# A three-helix minibinder on a Kribbella methyltransferase

## The starting design and how it sits

The target was a methyltransferase family protein from Kribbella, possibly a single domain of it. Enzymes of this kind transfer methyl groups to their substrates. The binder was an 88-residue minibinder of three helices. Everything said here about structure or binding comes from computational prediction, and none of it was measured.

Target sequence: MNMWKVLYLVGFTPWEQTGELGAAQIGRLLAREDDSGGPAKKALDIGCGRGGHSIELARRGWQVTGIDFVPRAIKQARKRAEAAGVDIRFEVGDATELSAVAGTGYGLLMDLGCFHSLTPDQQAAYARQSAVVAEPDAALLMFTFTGETGRGMPNGIDPDKVERLFADWKLTETEPAVLPDRLSKVTGQWMRFQRQPLAS

Starting design: SDDDAMFDAIIWLINMQIRRIKYGYKDENADIDEVIREAKELRAFVKDLLDAADEDTDPDFVEELREAYDELTDLLKLLRAERRRRRQ

Backbone model:
Amino acid sequence: MNMWKVLYLVGFTPWEQTGELGAAQIGRLLAREDDSGGPAKKALDIGCGRGGHSIELARRGWQVTGIDFVPRAIKQARKRAEAAGVDIRFEVGDATELSAVAGTGYGLLMDLGCFHSLTPDQQAAYARQSAVVAEPDAALLMFTFTGETGRGMPNGIDPDKVERLFADWKLTETEPAVLPDRLSKVTGQWMRFQRQPLAS
Amino acid sequence: SDDDAMFDAIIWLINMQIRRIKYGYKDENADIDEVIREAKELRAFVKDLLDAADEDTDPDFVEELREAYDELTDLLKLLRAERRRRRQ
Repeated sequence: MNMWKVLYLVGFTPWEQTGELGAAQIGRLLAREDDSGGPAKKALDIGCGRGGHSIELARRGWQVTGIDFVPRAIKQARKRAEAAGVDIRFEVGDATELSAVAGTGYGLLMDLGCFHSLTPDQQAAYARQSAVVAEPDAALLMFTFTGETGRGMPNGIDPDKVERLFADWKLTETEPAVLPDRLSKVTGQWMRFQRQPLAS
Repeated sequence: SDDDAMFDAIIWLINMQIRRIKYGYKDENADIDEVIREAKELRAFVKDLLDAADEDTDPDFVEELREAYDELTDLLKLLRAERRRRRQ
């Protein structure tokens, strides 16, 4: 297959984010949350795509709901979960209306690429809704790009702007996403937020 | 396999951008011309991937690319209709 030529022309090598080192990082981040989530151990995968991280969460013992605005992705997520032998609730839904689609009581929220897809007003709505669906003491794990990303990619987001937008959450940790050195101007990070006990 | 991981990553990127286009369409305040430009560029990228595919390319991956192309075609119709509505 000659797709490598196309990918190199646009300056993007997606396997470097999803390669062995990236998978190990995501696995470690999720393992640190194994004891989060309270008695229900409910997880919400926001922008779940084709369900890869939802399946991993289910295998870790979470009761998972996955939401994505792309119906084709949800169709594939259901197919992949069935093939993996895991039971996950997948819904086509709007991330600015999380409680209406997914309900509440989530001890872990995960976002890999959805927040980036939103307009600024929608990002504000997302931030408010994330607190509505979350249990007290819930965690939110969010991946963001942090610099210029190049052709066809979302621009990076300032972590300080994200923190201010998530007023009902406290940023507890950040770490660089695993990326190769040759993409030093195009960086990503994982952020961990802890739900604040005071909503008002 | 390495090929499976590459295909998953490509689909993840396409789906993230389609999601962004759909959210742009929903937002009354978004720059509709920019959303249209992004949708046209993404569809062209998917077309380039389809054109690069051969008889050895995973047929499930080709099917997902074809479905994404068709979805972007439908989205462009919606976006152009929305642009006409805003210009009235």

Helix 1 of the binder did most of the work. Near its start, D8 formed salt bridges with R50 and R80 of the target. In the middle, W12 packed on target L112 and F145, L13 on target F12 and M153, and R19 paired with target D68. Toward its end, Y23 lay against target F69, S117, L118 and Q122, while K26 paired with target D94. Helix 2 touched the target's N-terminal segment through F45 and L49. Helix 3 added salt bridges from E64 to target R50 and from E71 to target R72.

## Helix 1, from its first turn to its buried middle

The first design carried D2E, at the start of helix 1. D2 had no steady contact with the target. Modeling suggested that, upon D2E, the binder retained its affinity for the target. E2 also found no lasting partner, although binder M6 now packed on target L7. The mutation kept the negative charge and added only a little length, which probably explains the small effect.

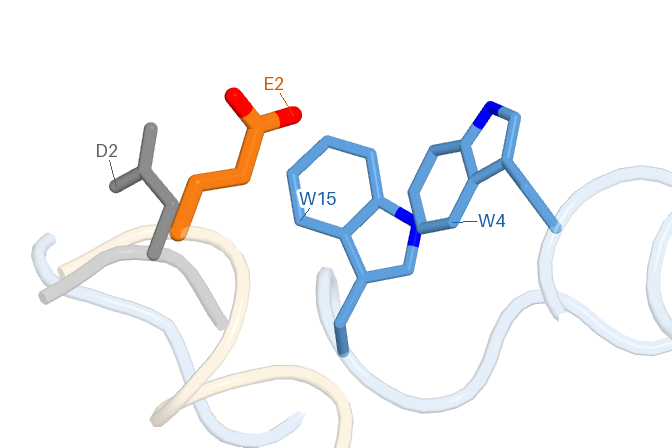
Close-up of D2E with target residues W4 and W15; the old side chain is gray, the new one orange and the target's residues blue. The close-ups each come from a single predicted structure, whose polar contacts are dashed; some don't hold up in repeat predictions, and the text doesn't count them.

The next mutation, L13Q, fell in the middle of helix 1, where L13 packed on target F12 and M153. Here is the call for L13Q: predicted binding is down, and by a large margin. Q13 still lay against F12 and M153 and added target P14, but W12 lost F145, D8 lost its salt bridge with R80, and R19 lost its hydrogen bond to the backbone of G113. The likely cause is polarity, since an amide is a poor match for a greasy pocket.

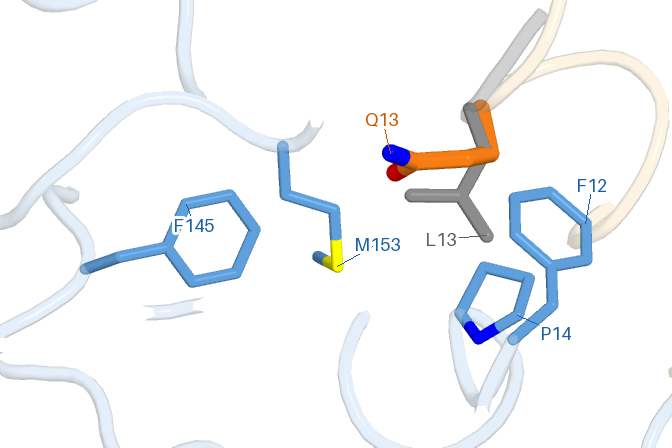
Close-up of L13Q with target residues F12, P14, F145 and M153.

Three mutations then came together: F7Y, M16L and L49Q. F7, on helix 1, had no steady target contact. M16, also on helix 1, packed on target G113 and P154, and its backbone hydrogen-bonded to S117. L49, on helix 2, packed on target M3. In silico, the triple variant's affinity declined sharply relative to the running best. The model did not place this design reliably, so its new contacts cannot be read, and the loss cannot be assigned to any one of the three.

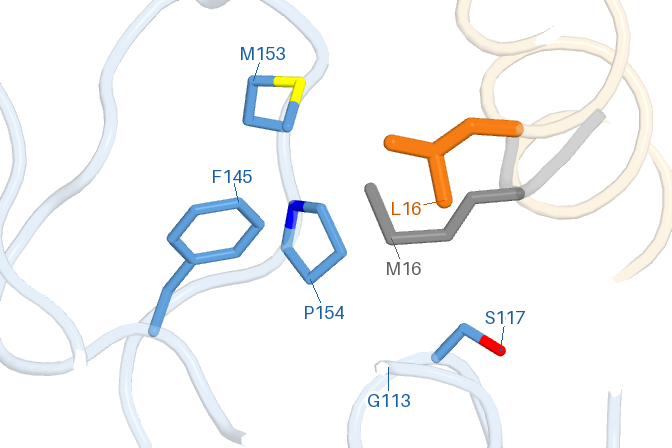
Close-up of M16L with target residues G113, S117, F145, M153 and P154.

F7L tested position 7 alone, again starting from an F7 without steady target contact. With F7L in place, the binder plausibly binds the target about the same, by prediction. L7 of the binder only grazed target R50. Nearby, F45 let go of target L7 while binder M6 took up packing on it, and D2 drew near target E16 and E20, the latter an unfavorable approach of like charges. One apolar side chain had replaced another at a site with little contact, so a small effect is unsurprising.

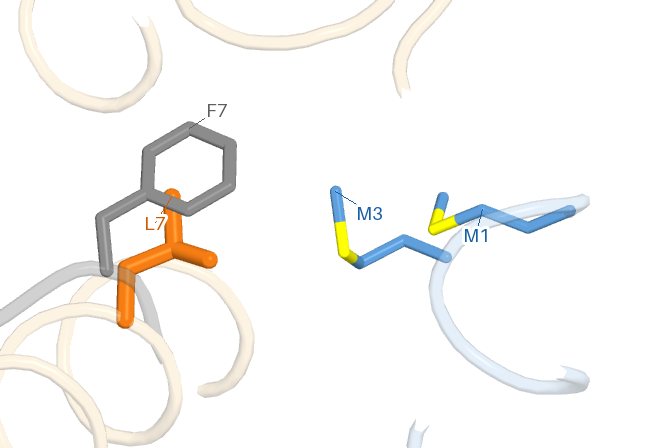
Close-up of F7L with target residues M1 and M3.

## The loop after helix 1 and the charged face of helix 3

The next design combined D27S, E64D and E67R. D27, in the loop after helix 1, hydrogen-bonded to target T119 and packed on it, though it also sat close to the like charge of target D121. On helix 3, E64 held a salt bridge with target R50 and packed on Q76, and E67 lightly touched target R72 and K75. The triple variant should bind the target much less tightly than the running best, according to the models. No reliable pose emerged, so the new contacts are unknown. E67R would put a positive charge near two others, a plausible contributor, but the three mutations were never separated.

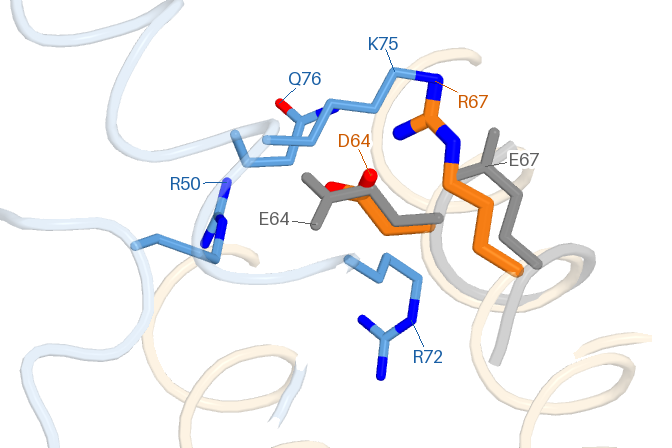
Close-up of E64D and E67R, with the variant laid onto the earlier design's pose, and target residues R50, R72, K75 and Q76.

## Helix 1 along F69 and V70

K22M changed a helix 1 residue that lay along target F69 and V70. Modeling suggested that, upon K22M, the binder gained affinity for the target, and this design became the running best. M22 packed on the same two residues, and binder M6 and A9 both now packed on target W15. An uncharged, flexible side chain probably suits this apolar patch better than lysine, whose charge had no partner there.

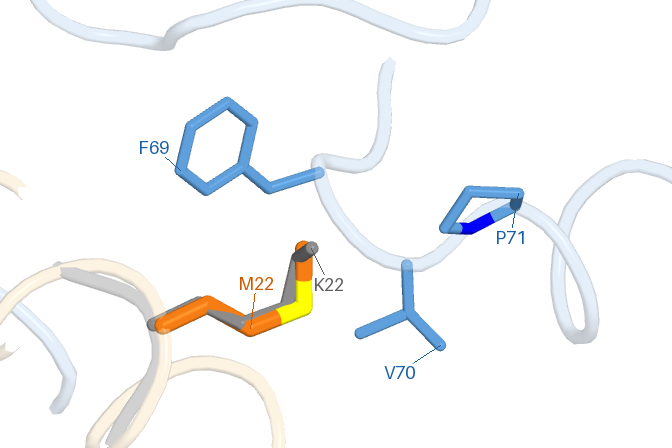
Close-up of K22M with target residues F69, V70 and P71.

With K22M kept, three more helix 1 mutations were made together: I11Q, N15I and I18T. I11 packed on target R50, N15 hydrogen-bonded to target R72, and I18 packed on target V70. Here is the call for the trio: predicted binding is up, and all three mutations were carried forward. Q11 kept its packing on R50 and took over the hydrogen bond to R72. I15 packed on target R50, V70 and A73, and T18 stayed against V70. Elsewhere, R19 packed on V70 and E67 formed a salt bridge with target K75. The contacts do not show which mutation mattered most.

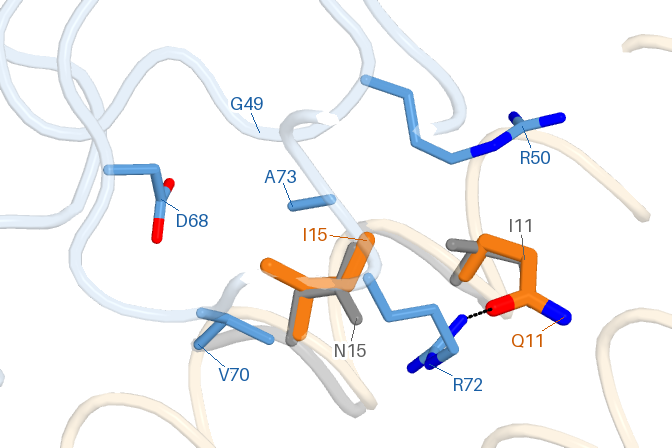
Close-up of N15I and I11Q with target residues G49, R50, D68, V70, R72 and A73.

## The loop between helices 2 and 3

A53H fell in the loop between helices 2 and 3, where A53 had no steady target contact. In silico, the A53H variant's affinity was on par with the running best. H53 brushed target Y8 without settling on it. Other binder residues shifted a little: I10 packed on Y8, W12 on target W15 and F45 on target K5. The new side chain probably sat too far out to matter much.

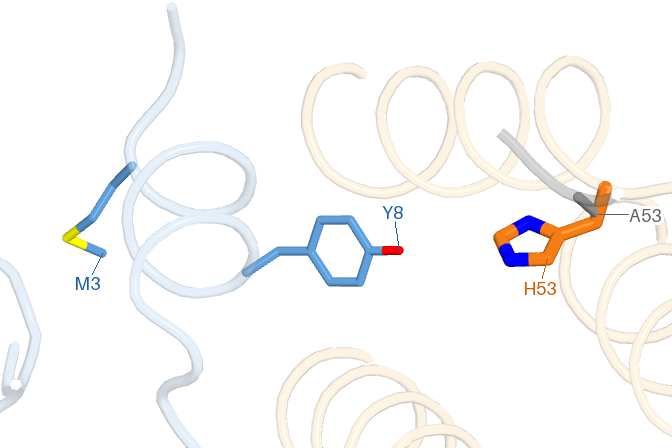
Close-up of A53H with target residues M3 and Y8.

## Helix 1 from the glycine loop to D94

I15Y returned to the position where I15 packed on target R50, V70 and A73. With I15Y in place, the binder plausibly binds the target far worse, again by prediction. Y15 made plenty of contacts: hydrogen bonds to D68 and to the backbone of G47 and G49, and packing on G49, D68, V70 and A73. Yet D8 lost its salt bridge with target R80, Q11 its hydrogen bond to R72, and W12 its packing on F145. Tyrosine is much bulkier than isoleucine, and it may have gained its own contacts at its neighbors' expense.

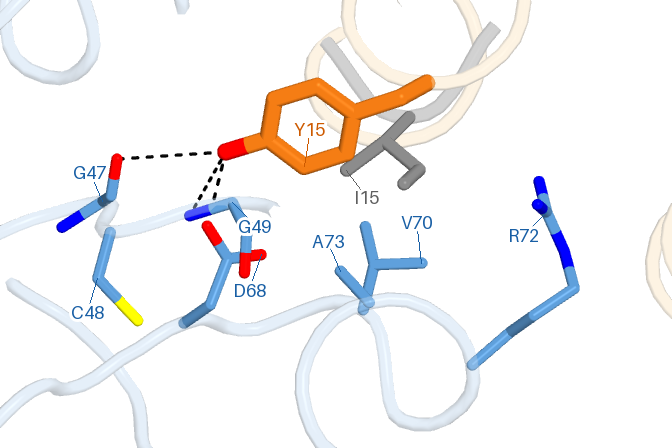
Close-up of I15Y with target residues G47, C48, G49, D68, V70, R72 and A73.

T18A shortened the side chain that packed on target V70. The T18A variant should bind the target less tightly than the running best, on the computed evidence. A18 made only passing contact with V70, and Y23 lost a hydrogen bond to target D94, while A9 gained packing on target F12. The smaller side chain probably left V70 less well covered.

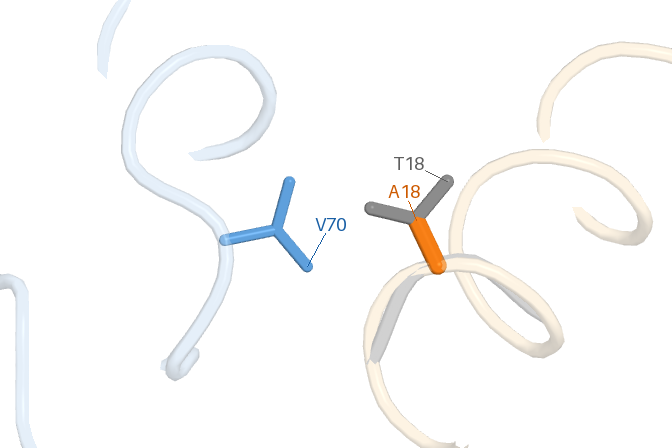
Close-up of T18A with target residue V70.

Q17E changed a helix 1 residue whose side chain hydrogen-bonded to the backbone of target G152. Modeling suggested that, upon Q17E, the binder retained its affinity for the target. E17 gave up that hydrogen bond and packed on target W4 instead. One modest contact seems to have stood in for another.

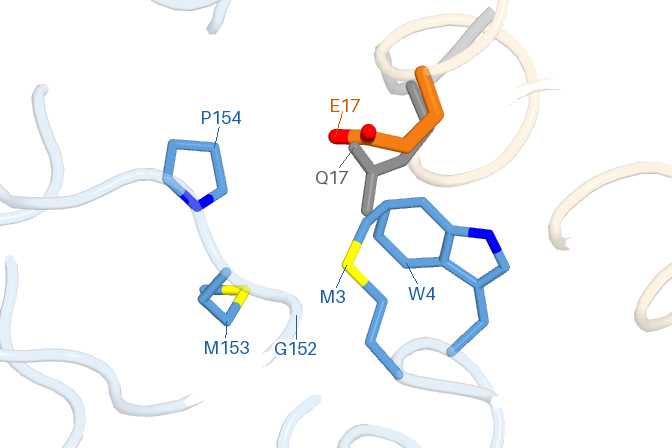
Close-up of Q17E with target residues M3, W4, G152, M153 and P154.

Y23I removed the aromatic residue near the end of helix 1. Y23 packed on target F69, S117, L118 and Q122, and its side chain hydrogen-bonded to D94 and to the backbone of A95, while its own backbone bonded to Q122. Here is the call for Y23I: predicted binding is down, again by a large margin. I23 kept only L118. M16 also lost its contacts with target S117 and F145, and R19 its packing on V70. Isoleucine has neither the ring nor the hydroxyl, which likely accounts for much of the loss.

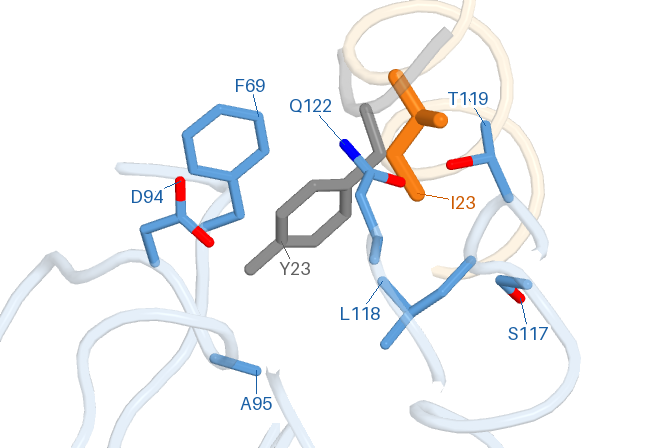
Close-up of Y23I with target residues F69, D94, A95, S117, L118, T119 and Q122.

K26R altered the residue that packed on target F69 and formed a salt bridge with D94. In silico, the K26R variant's affinity was on par with the running best. R26 made the same two contacts, as its matching positive charge would suggest. Y23 lost its hydrogen bond to D94 here too, so that loss alone probably does not explain the result for T18A.

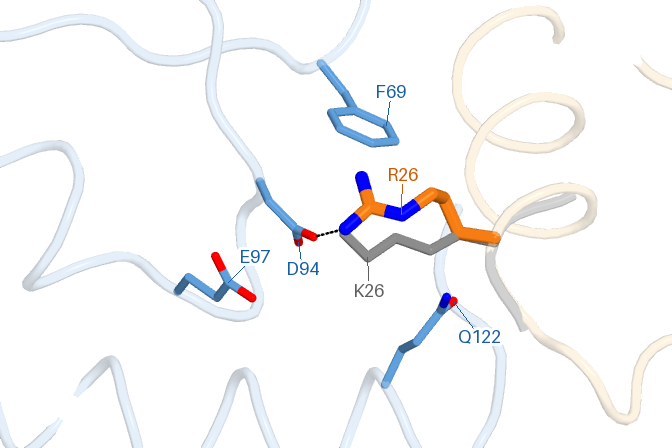
Close-up of K26R with target residues F69, D94, E97 and Q122.

## Helix 1 facing R50 and R72, and the outer helices

The next design combined Q11I and I15N, which restored two starting residues, with D74F on helix 3. Q11 packed on target R50 and hydrogen-bonded to R72, I15 packed on R50, V70 and A73, and D74 had no steady target contact. With all three in place, the binder plausibly binds the target the same, as modeled. I11 kept R50, N15 regained the hydrogen bond to R72, and F74 touched nothing steadily. The two pairings at 11 and 15 thus looked interchangeable, though D74F could have masked a small difference.

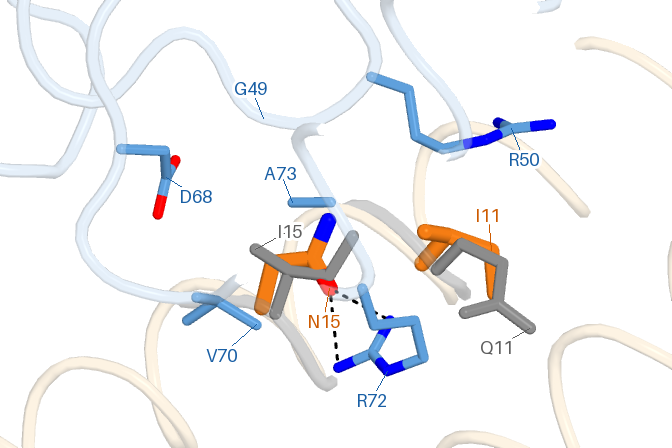
Close-up of I15N and Q11I with target residues G49, R50, D68, V70, R72 and A73.

A52L sat near the end of helix 2, where A52 had no steady target contact. The A52L variant should bind the target as well as the running best, by prediction. L52 made no steady contact either, so the larger side chain had little to act on.

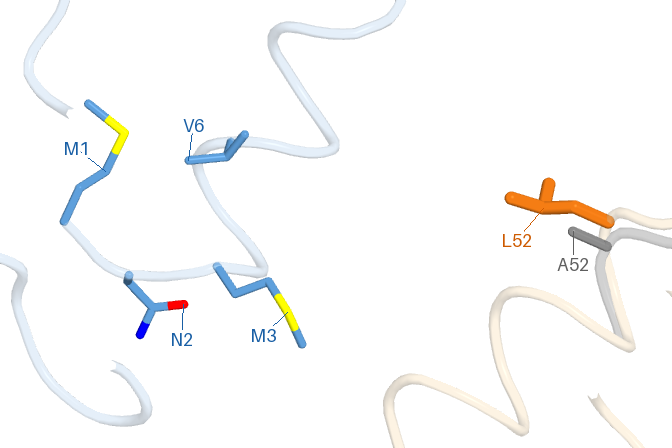
Close-up of A52L with target residues M1, N2, M3 and V6.

## The best design

The best design was the one carrying K22M, I11Q, N15I and I18T, and it was predicted to bind far better than the starting design. M22 now reached target P71 as well as F69 and V70, and the salt bridges from D8, R19, K26, E64, E67 and E71 were all present in its modeled interface.

Final design: SDDDAMFDAIQWLIIMQTRRIMYGYKDENADIDEVIREAKELRAFVKDLLDAADEDTDPDFVEELREAYDELTDLLKLLRAERRRRRQ

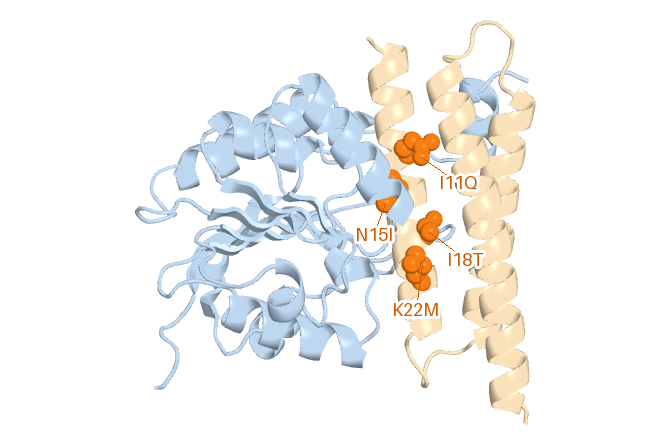
The whole final complex, with the target pale blue, the binder pale orange and the side chains that differ from the start shown as orange spheres.

## What this target wants from a binder

The predictions favor a binder whose first helix carries the interface. Position 13 calls for an apolar side chain against target F12 and M153; glutamine there was costly. Position 22 favors an uncharged, flexible one along F69 and V70. Position 23 wants tyrosine, for both its ring and its hydroxyl. Position 26 needs a positive charge for D94, and lysine or arginine will do.

Position 18 favors threonine over alanine against V70; its advantage over isoleucine was seen only within a group. Position 15 accepted isoleucine or, alongside other changes, asparagine, but tyrosine appeared too bulky. Position 17 tolerated glutamine or glutamate.

Some advice stays tentative. The acidic residues at 27, 64 and 67 are best kept, since changing them together was costly, but their separate roles are unknown. The same holds for M16 and L49. D8 and R19 were never mutated, though their salt bridges with the target argue for keeping them. Positions 2, 7, 52 and 53, which lacked steady target contacts, offered little to gain from the single mutations tried.